The target was an ABM domain-containing protein from Pseudomonas, and the sequence used may represent a single domain of it. The binding site comprised a helical surface, a short loop and the strand that follows.

Target sequence: MLQKKVVGTLEVLISSIKDLSLESSILACLSRLRAARGCLEYRFTRSHEQPDLWILQSQWASEEDMENHMGCRDLTDLIQLLAKFSRALQFSTRNGGGANAL

The binder was a 120-residue nanobody (VHH). Both chains were numbered sequentially, without an antibody numbering scheme.

Starting nanobody: QVQLQESGGGLVQAGGSLRLSCAASGSVGRVIVNGWYRQAPGKQRELLASITGGGGTTYADSVKDRFTISRDNAKNTVYLQINSLKPEDTAVYYCNSLNRKTETLWVLYWGQGTQVTVSS

Predicted structure:
Amino acid sequence: MLQKKVVGTLEVLISSIKDLSLESSILACLSRLRAARGCLEYRFTRSHEQPDLWILQSQWASEEDMENHMGCRDLTDLIQLLAKFSRALQFSTRNGGGANAL
Amino acid sequence: QVQLQESGGGLVQAGGSLRLSCAASGSVGRVIVNGWYRQAPGKQRELLASITGGGGTTYADSVKDRFTISRDNAKNTVYLQINSLKPEDTAVYYCNSLNRKTETLWVLYWGQGTQVTVSS
Repeated sequence: MLQKKVVGTLEVLISSIKDLSLESSILACLSRLRAARGCLEYRFTRSHEQPDLWILQSQWASEEDMENHMGCRDLTDLIQLLAKFSRALQFSTRNGGGANAL
Repeated sequence: QVQLQESGGGLVQAGGSLRLSCAASGSVGRVIVNGWYRQAPGKQRELLASITGGGGTTYADSVKDRFTISRDNAKNTVYLQINSLKPEDTAVYYCNSLNRKTETLWVLYWGQGTQVTVSS
């Protein structure tokens, strides 16, 4: 209740590729990322409405935990892995608890 | 907006060296990671090296003995020193940068590429 949770969203537009090994590589990276301090959840989904849109969403116990994540090598390695196969990539954050925290 | 422009490519004999530059301009914010890639005709894009905002580096096994990534924060420029060049290194070399666009948004930007041609 006292800490402001943060949600991180990595959105990637994947170029047309047939290599399914990318998904297993992503899942391996997520195993390491989930061990990070303050990580409450980290998941990968593919949009059914836009099949080339891949989404990695994470939840953090605090803003500090999320900011430490942004500097972490496991995240930058994942970003460069995804960048290899993408035509667009962005990362965004929002507060999980928002204004109703008080 | 951020624009990235690579330079320093060209024709070089095998065994030679080049220093590639990636200059960022525009509303350059905090950088999370920079990378250097190359792509030869008919091949997949290959990650060569990356450098984090804090200066941590990683390299592809194929180039780690010959290539060095570095960054000059005062000039907003990332470099790739490429030594002991071989004909197999012939490709277009690209840089990227994950830059802060707003308080809550970071975007990956790509340069236009610079050609490196290594003759025997």

In the starting model, the nanobody's CDR3 paired backbone to backbone with the target strand at L89, F91 and T93. CDR1 and CDR2 lay against target M70, T76 and Q80, and framework residues met target Q80, A83 and K84. All structures and binding effects were computed, and none was measured. Each mutant carried one substitution in the nanobody and was compared with the baseline, the best design up to that point.

## Mutant 1: T58F

T58, in CDR2, only grazed target R73 and D77. With phenylalanine there, the mutant ranked far lower. F58 made just a glancing contact with R73, while nanobody Y37 and N96 lost their hydrogen bonds to the side chain of target Q80 and S50 gained one. The large ring may have shifted the binder on the helix, disturbing the polar contacts around Q80.

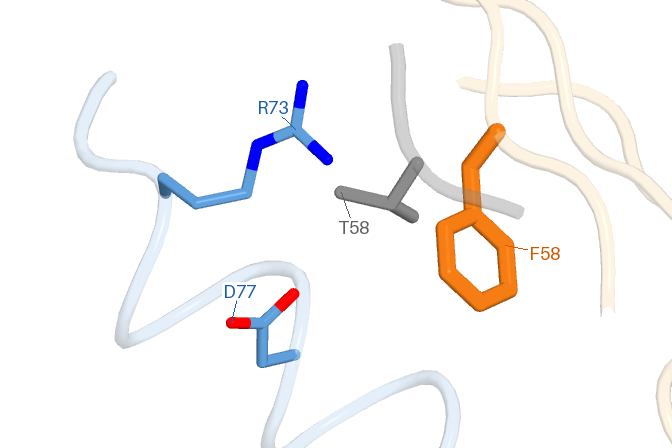
T58F beside target R73 and D77, with the old side chain in gray, the new one in orange and target residues in blue. Dashes in these pictures mark polar contacts in a single prediction; a bond that most other predictions lack is treated as absent in the text.

## Mutant 2: L105E

The CDR3 residue L105 rested against Q90 of the target strand. The glutamate mutant came out far behind in the prediction. The complex could not be modelled reliably, so no new contacts could be assigned. A charged side chain was probably a poor replacement for a leucine that covered part of the strand.

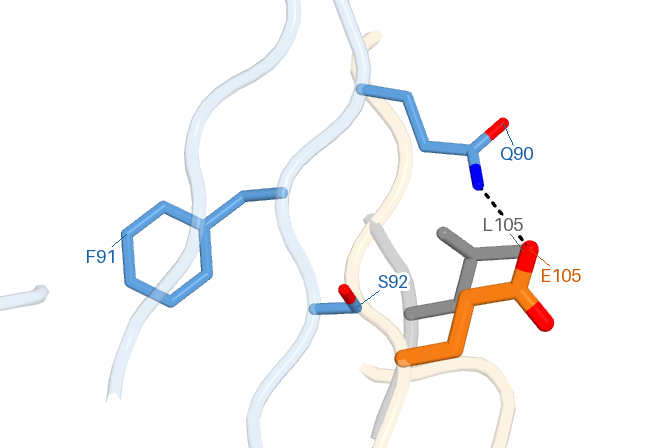
L105E near target Q90, F91 and S92.

## Mutant 3: K101E

This substitution reversed the charge at CDR3 position 101, where lysine had no consistent contact with the target. The mutant was expected to be a weaker binder. E101 also stayed clear of the target, but nanobody Y37 and N96 lost their hydrogen bonds to the Q80 side chain. Y37 gained contact with target A83, and R45 bonded to the backbone of target S86. No direct contact at position 101 explained the decline.

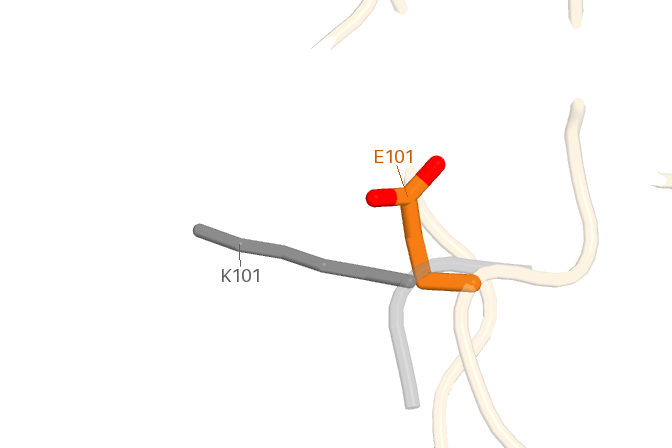
K101E, with no target residue near enough to be drawn.

## Mutant 4: L98Q

L98, in CDR3, made a hydrophobic contact with target I79. Glutamine was predicted to hurt binding severely, and the mutant had no dependable bound arrangement. The likely cause was a polar amide in nonpolar surroundings, where it would give up water without finding hydrogen-bond partners.

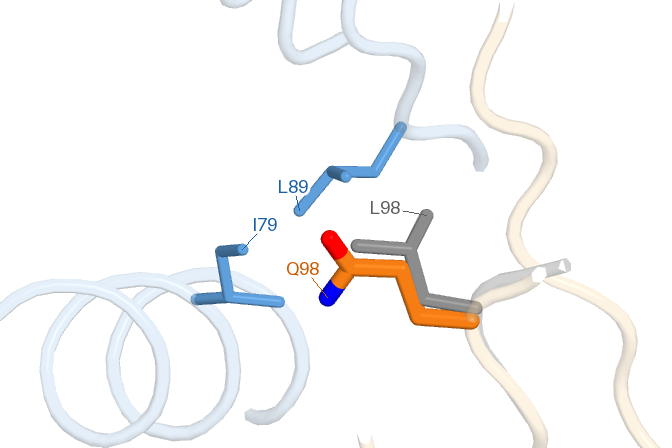
L98Q overlaid on the baseline pose, with target I79 and L89.

## Mutant 5: I32A

In CDR1, I32 lay against target M70. Shortening it to alanine gave a mutant that ranked higher and became the baseline. A32 only brushed M70 and T76, but nanobody L105 gained contact with target S92, and R45 formed a hydrogen bond to the backbone of target S86. Removing the branched side chain may have let the rest of the binder settle more closely.

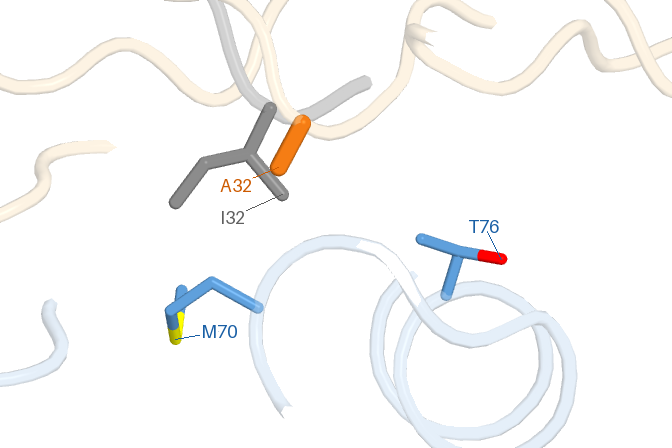
I32A next to target M70 and T76.

## Mutant 6: L105D

In the I32A baseline, L105 covered both Q90 and S92 of the target. Aspartate at this position was expected to give a much weaker binder. D105 made only marginal contact with Q90, F91 and S92. The nanobody also lost the R45 bond to target S86, the T52 contact with T76, and a salt bridge from R100 to target E67. As with glutamate, a carboxylate apparently could not replace leucine's nonpolar surface.

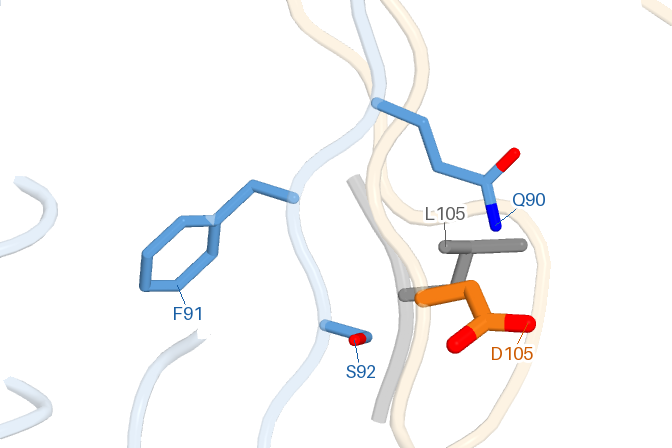
L105D alongside target Q90, F91 and S92.

## Mutant 7: T104S

T104, in CDR3, formed a backbone-to-backbone hydrogen bond with target T93. Serine left the prediction essentially unchanged and was not carried forward. S104 kept the same bond, which suggested that threonine's methyl group contributed little to this main-chain interaction.

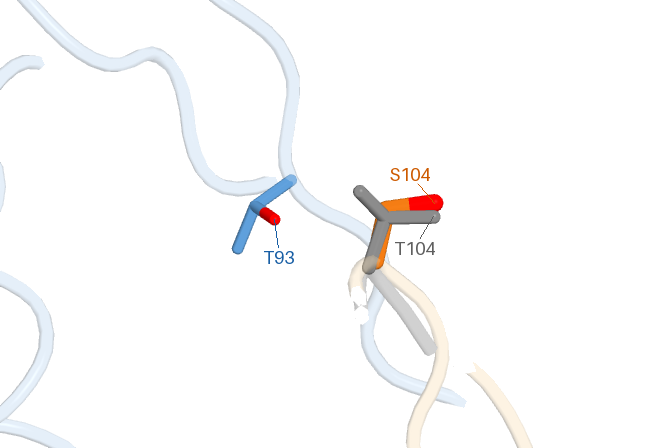
T104S opposite target T93.

## Mutant 8: L105V

Valine, smaller but still hydrophobic, replaced the leucine that lay across target Q90 and S92. This mutant fell far behind the baseline in the prediction. V105 kept the contact with Q90 but lost the one with S92. Taken with the two acidic substitutions, this implied that the position needed leucine's reach and shape as well as its nonpolar character.

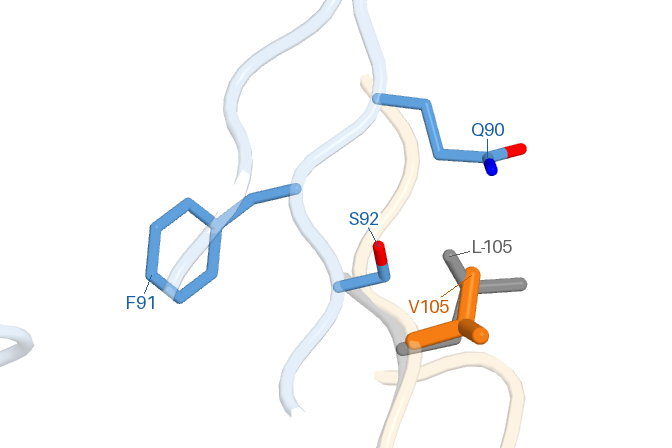
L105V with target Q90, F91 and S92.

## Mutant 9: G56S

G56, in CDR2, had only slight contact with target R73. The serine mutant ranked about level with the baseline, which was retained. S56 touched R73 just as lightly, so this peripheral position seemed to accept a small side chain without benefiting from it.

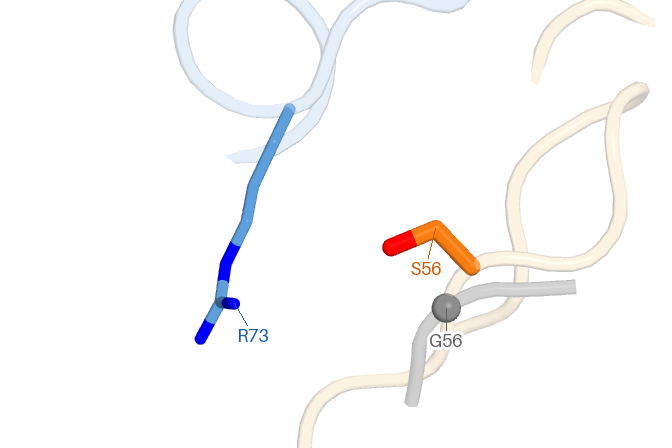
G56S near target R73.

## Mutant 10: N96M

At the base of CDR3, N96 was hydrogen-bonded to target Q80. With methionine, the design ranked far lower. M96 had no persistent target contact, and nanobody Y37 also lost its bond to the Q80 side chain. The R30 salt bridge to target E67 and the V33 contact with T76 disappeared as well.

New contacts from nanobody Y37 to A83, Q44 to F85 and S50 to Q80 did not compensate. Methionine cannot reproduce an amide's hydrogen bonding, and its extra length may have displaced neighboring residues.

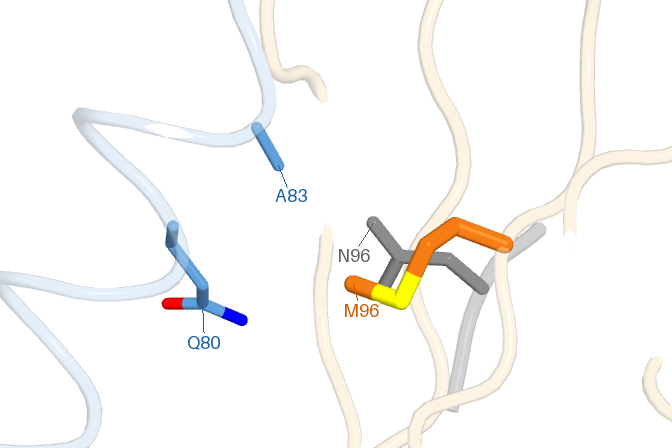
N96M beside target Q80 and A83.

## Mutant 11: L108G

L108, in CDR3, sat against target A83 and L89 and paired with the L89 backbone. Glycine was expected to hurt greatly, and no reliable complex emerged. The substitution removed the hydrophobic side chain and added flexibility, which probably undermined the strand pairing even though glycine can form the same backbone bonds.

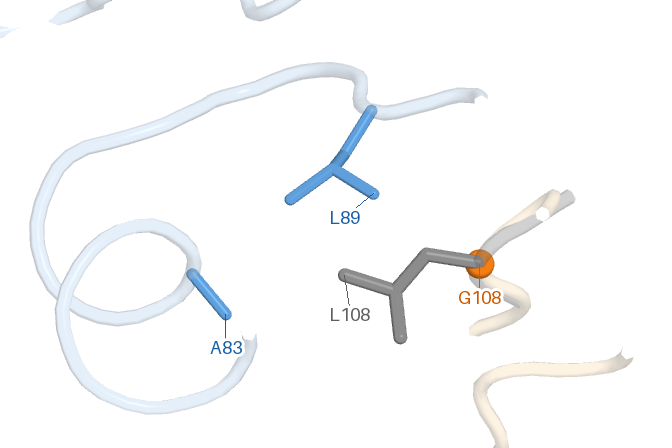
L108G superimposed on the baseline pose, with target A83 and L89.

## Mutant 12: N96Y

Tyrosine was placed at position 96, where asparagine bonded to target Q80. The mutant came out far behind in the prediction, and its position on the target was uncertain. Tyrosine can form hydrogen bonds, but its hydroxyl sits at the end of a bulky ring that was probably too large for this space.

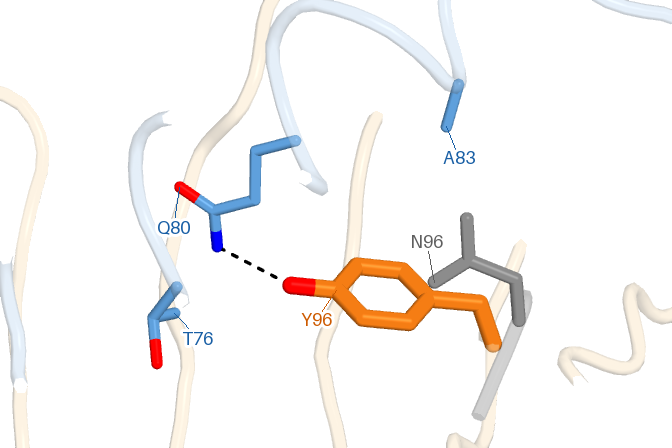
N96Y with target T76, Q80 and A83.

## Mutant 13: R100Y

R100, in CDR3, formed a salt bridge with target E67. The tyrosine mutant was predicted to be a much weaker binder and could not be placed on the target with confidence. A neutral ring cannot supply arginine's positive charge, so loss of the pairing with E67 was the most plausible cause.

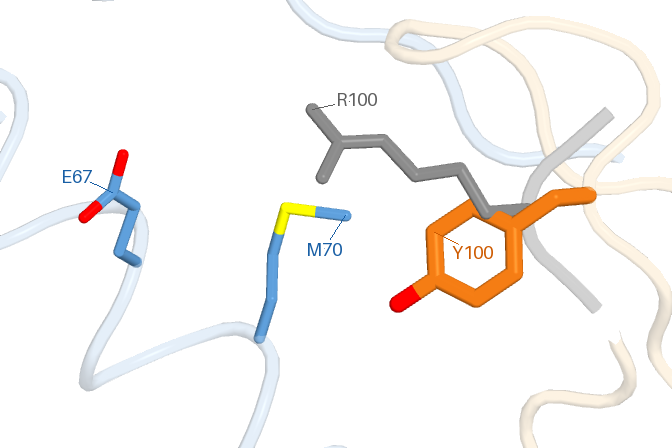
R100Y near target E67 and M70.

## Mutant 14: N96E

Here glutamate replaced the asparagine that bonded to target Q80. The mutant ranked far below the baseline and yielded no trustworthy model of the complex. Glutamate is polar, but it is longer, charged and unable to donate a hydrogen bond. All the replacements tried at position 96 were larger than asparagine and lacked its amide, so size and bonding pattern may both have mattered.

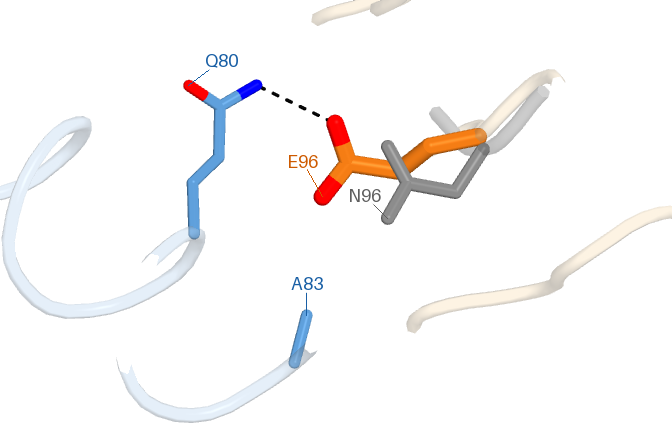
N96E next to target Q80 and A83.

## Mutant 15: L98F

Phenylalanine replaced L98, the CDR3 residue in contact with target I79. The substitution was expected to help, and I32A/L98F became the baseline. F98 retained I79 and also reached target M70, L89 and F91. The ring appeared to fill a hydrophobic pocket between helix and strand that leucine had only partly occupied, consistent with the poor prediction for polar glutamine.

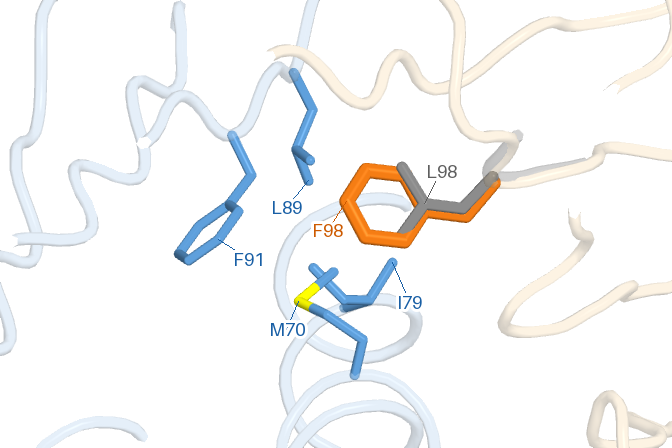
L98F among target M70, I79, L89 and F91.

## Mutant 16: T104D

Aspartate was introduced at T104, whose backbone paired with target T93. The mutant came out roughly even with the baseline in the prediction and was not adopted. D104 preserved the backbone bond. As with serine, the side chain seemed to matter little here, in contrast to neighboring position 105.

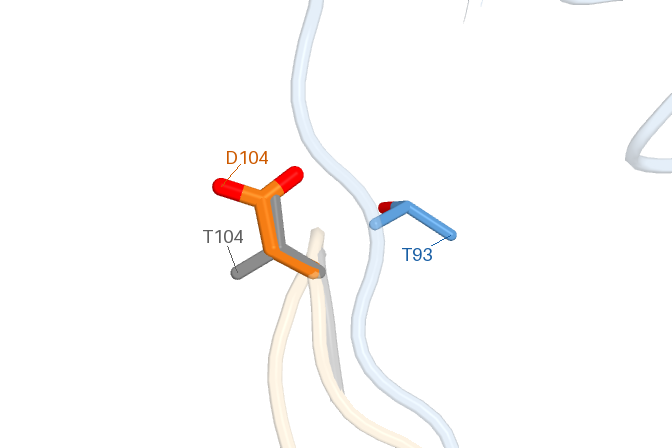
T104D opposite target T93.

## Final design and target preferences

The best design was I32A/L98F. It ranked far higher than the starting nanobody, and its interface was predicted with confidence.

Final nanobody: QVQLQESGGGLVQAGGSLRLSCAASGSVGRVAVNGWYRQAPGKQRELLASITGGGGTTYADSVKDRFTISRDNAKNTVYLQINSLKPEDTAVYYCNSFNRKTETLWVLYWGQGTQVTVSS

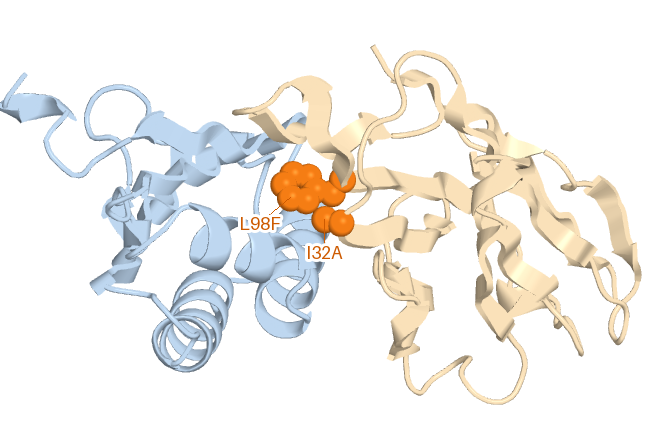
The final complex, with the target in pale blue, the nanobody in pale orange and the side chains that differ from the start as orange spheres.

The predictions favored a CDR3 that paired with the target strand at L89, F91 and T93 and set large nonpolar side chains against the target. Nanobody F98 occupied the pocket lined by M70, I79, L89 and F91, L108 met A83 and L89, and L105 covered Q90 and S92. W106 lay against M70 and F91, although it was never varied.

Among the polar contacts, the predictions favored the compact amide of nanobody N96, which joined Y37 in bonding to target Q80. They also favored the positive charge of R100, which together with R30 paired with target E67. In CDR1, alanine was preferred to isoleucine at position 32. Position 56 tolerated serine, and position 104 tolerated serine or aspartate.

The changes to avoid, according to the predictions, were a polar residue at nanobody position 98, an acidic or shorter one at 105, glycine at 108 and a larger residue at 96. Aromatic rings at 58 or 100 and glutamate at 101 were also disfavored.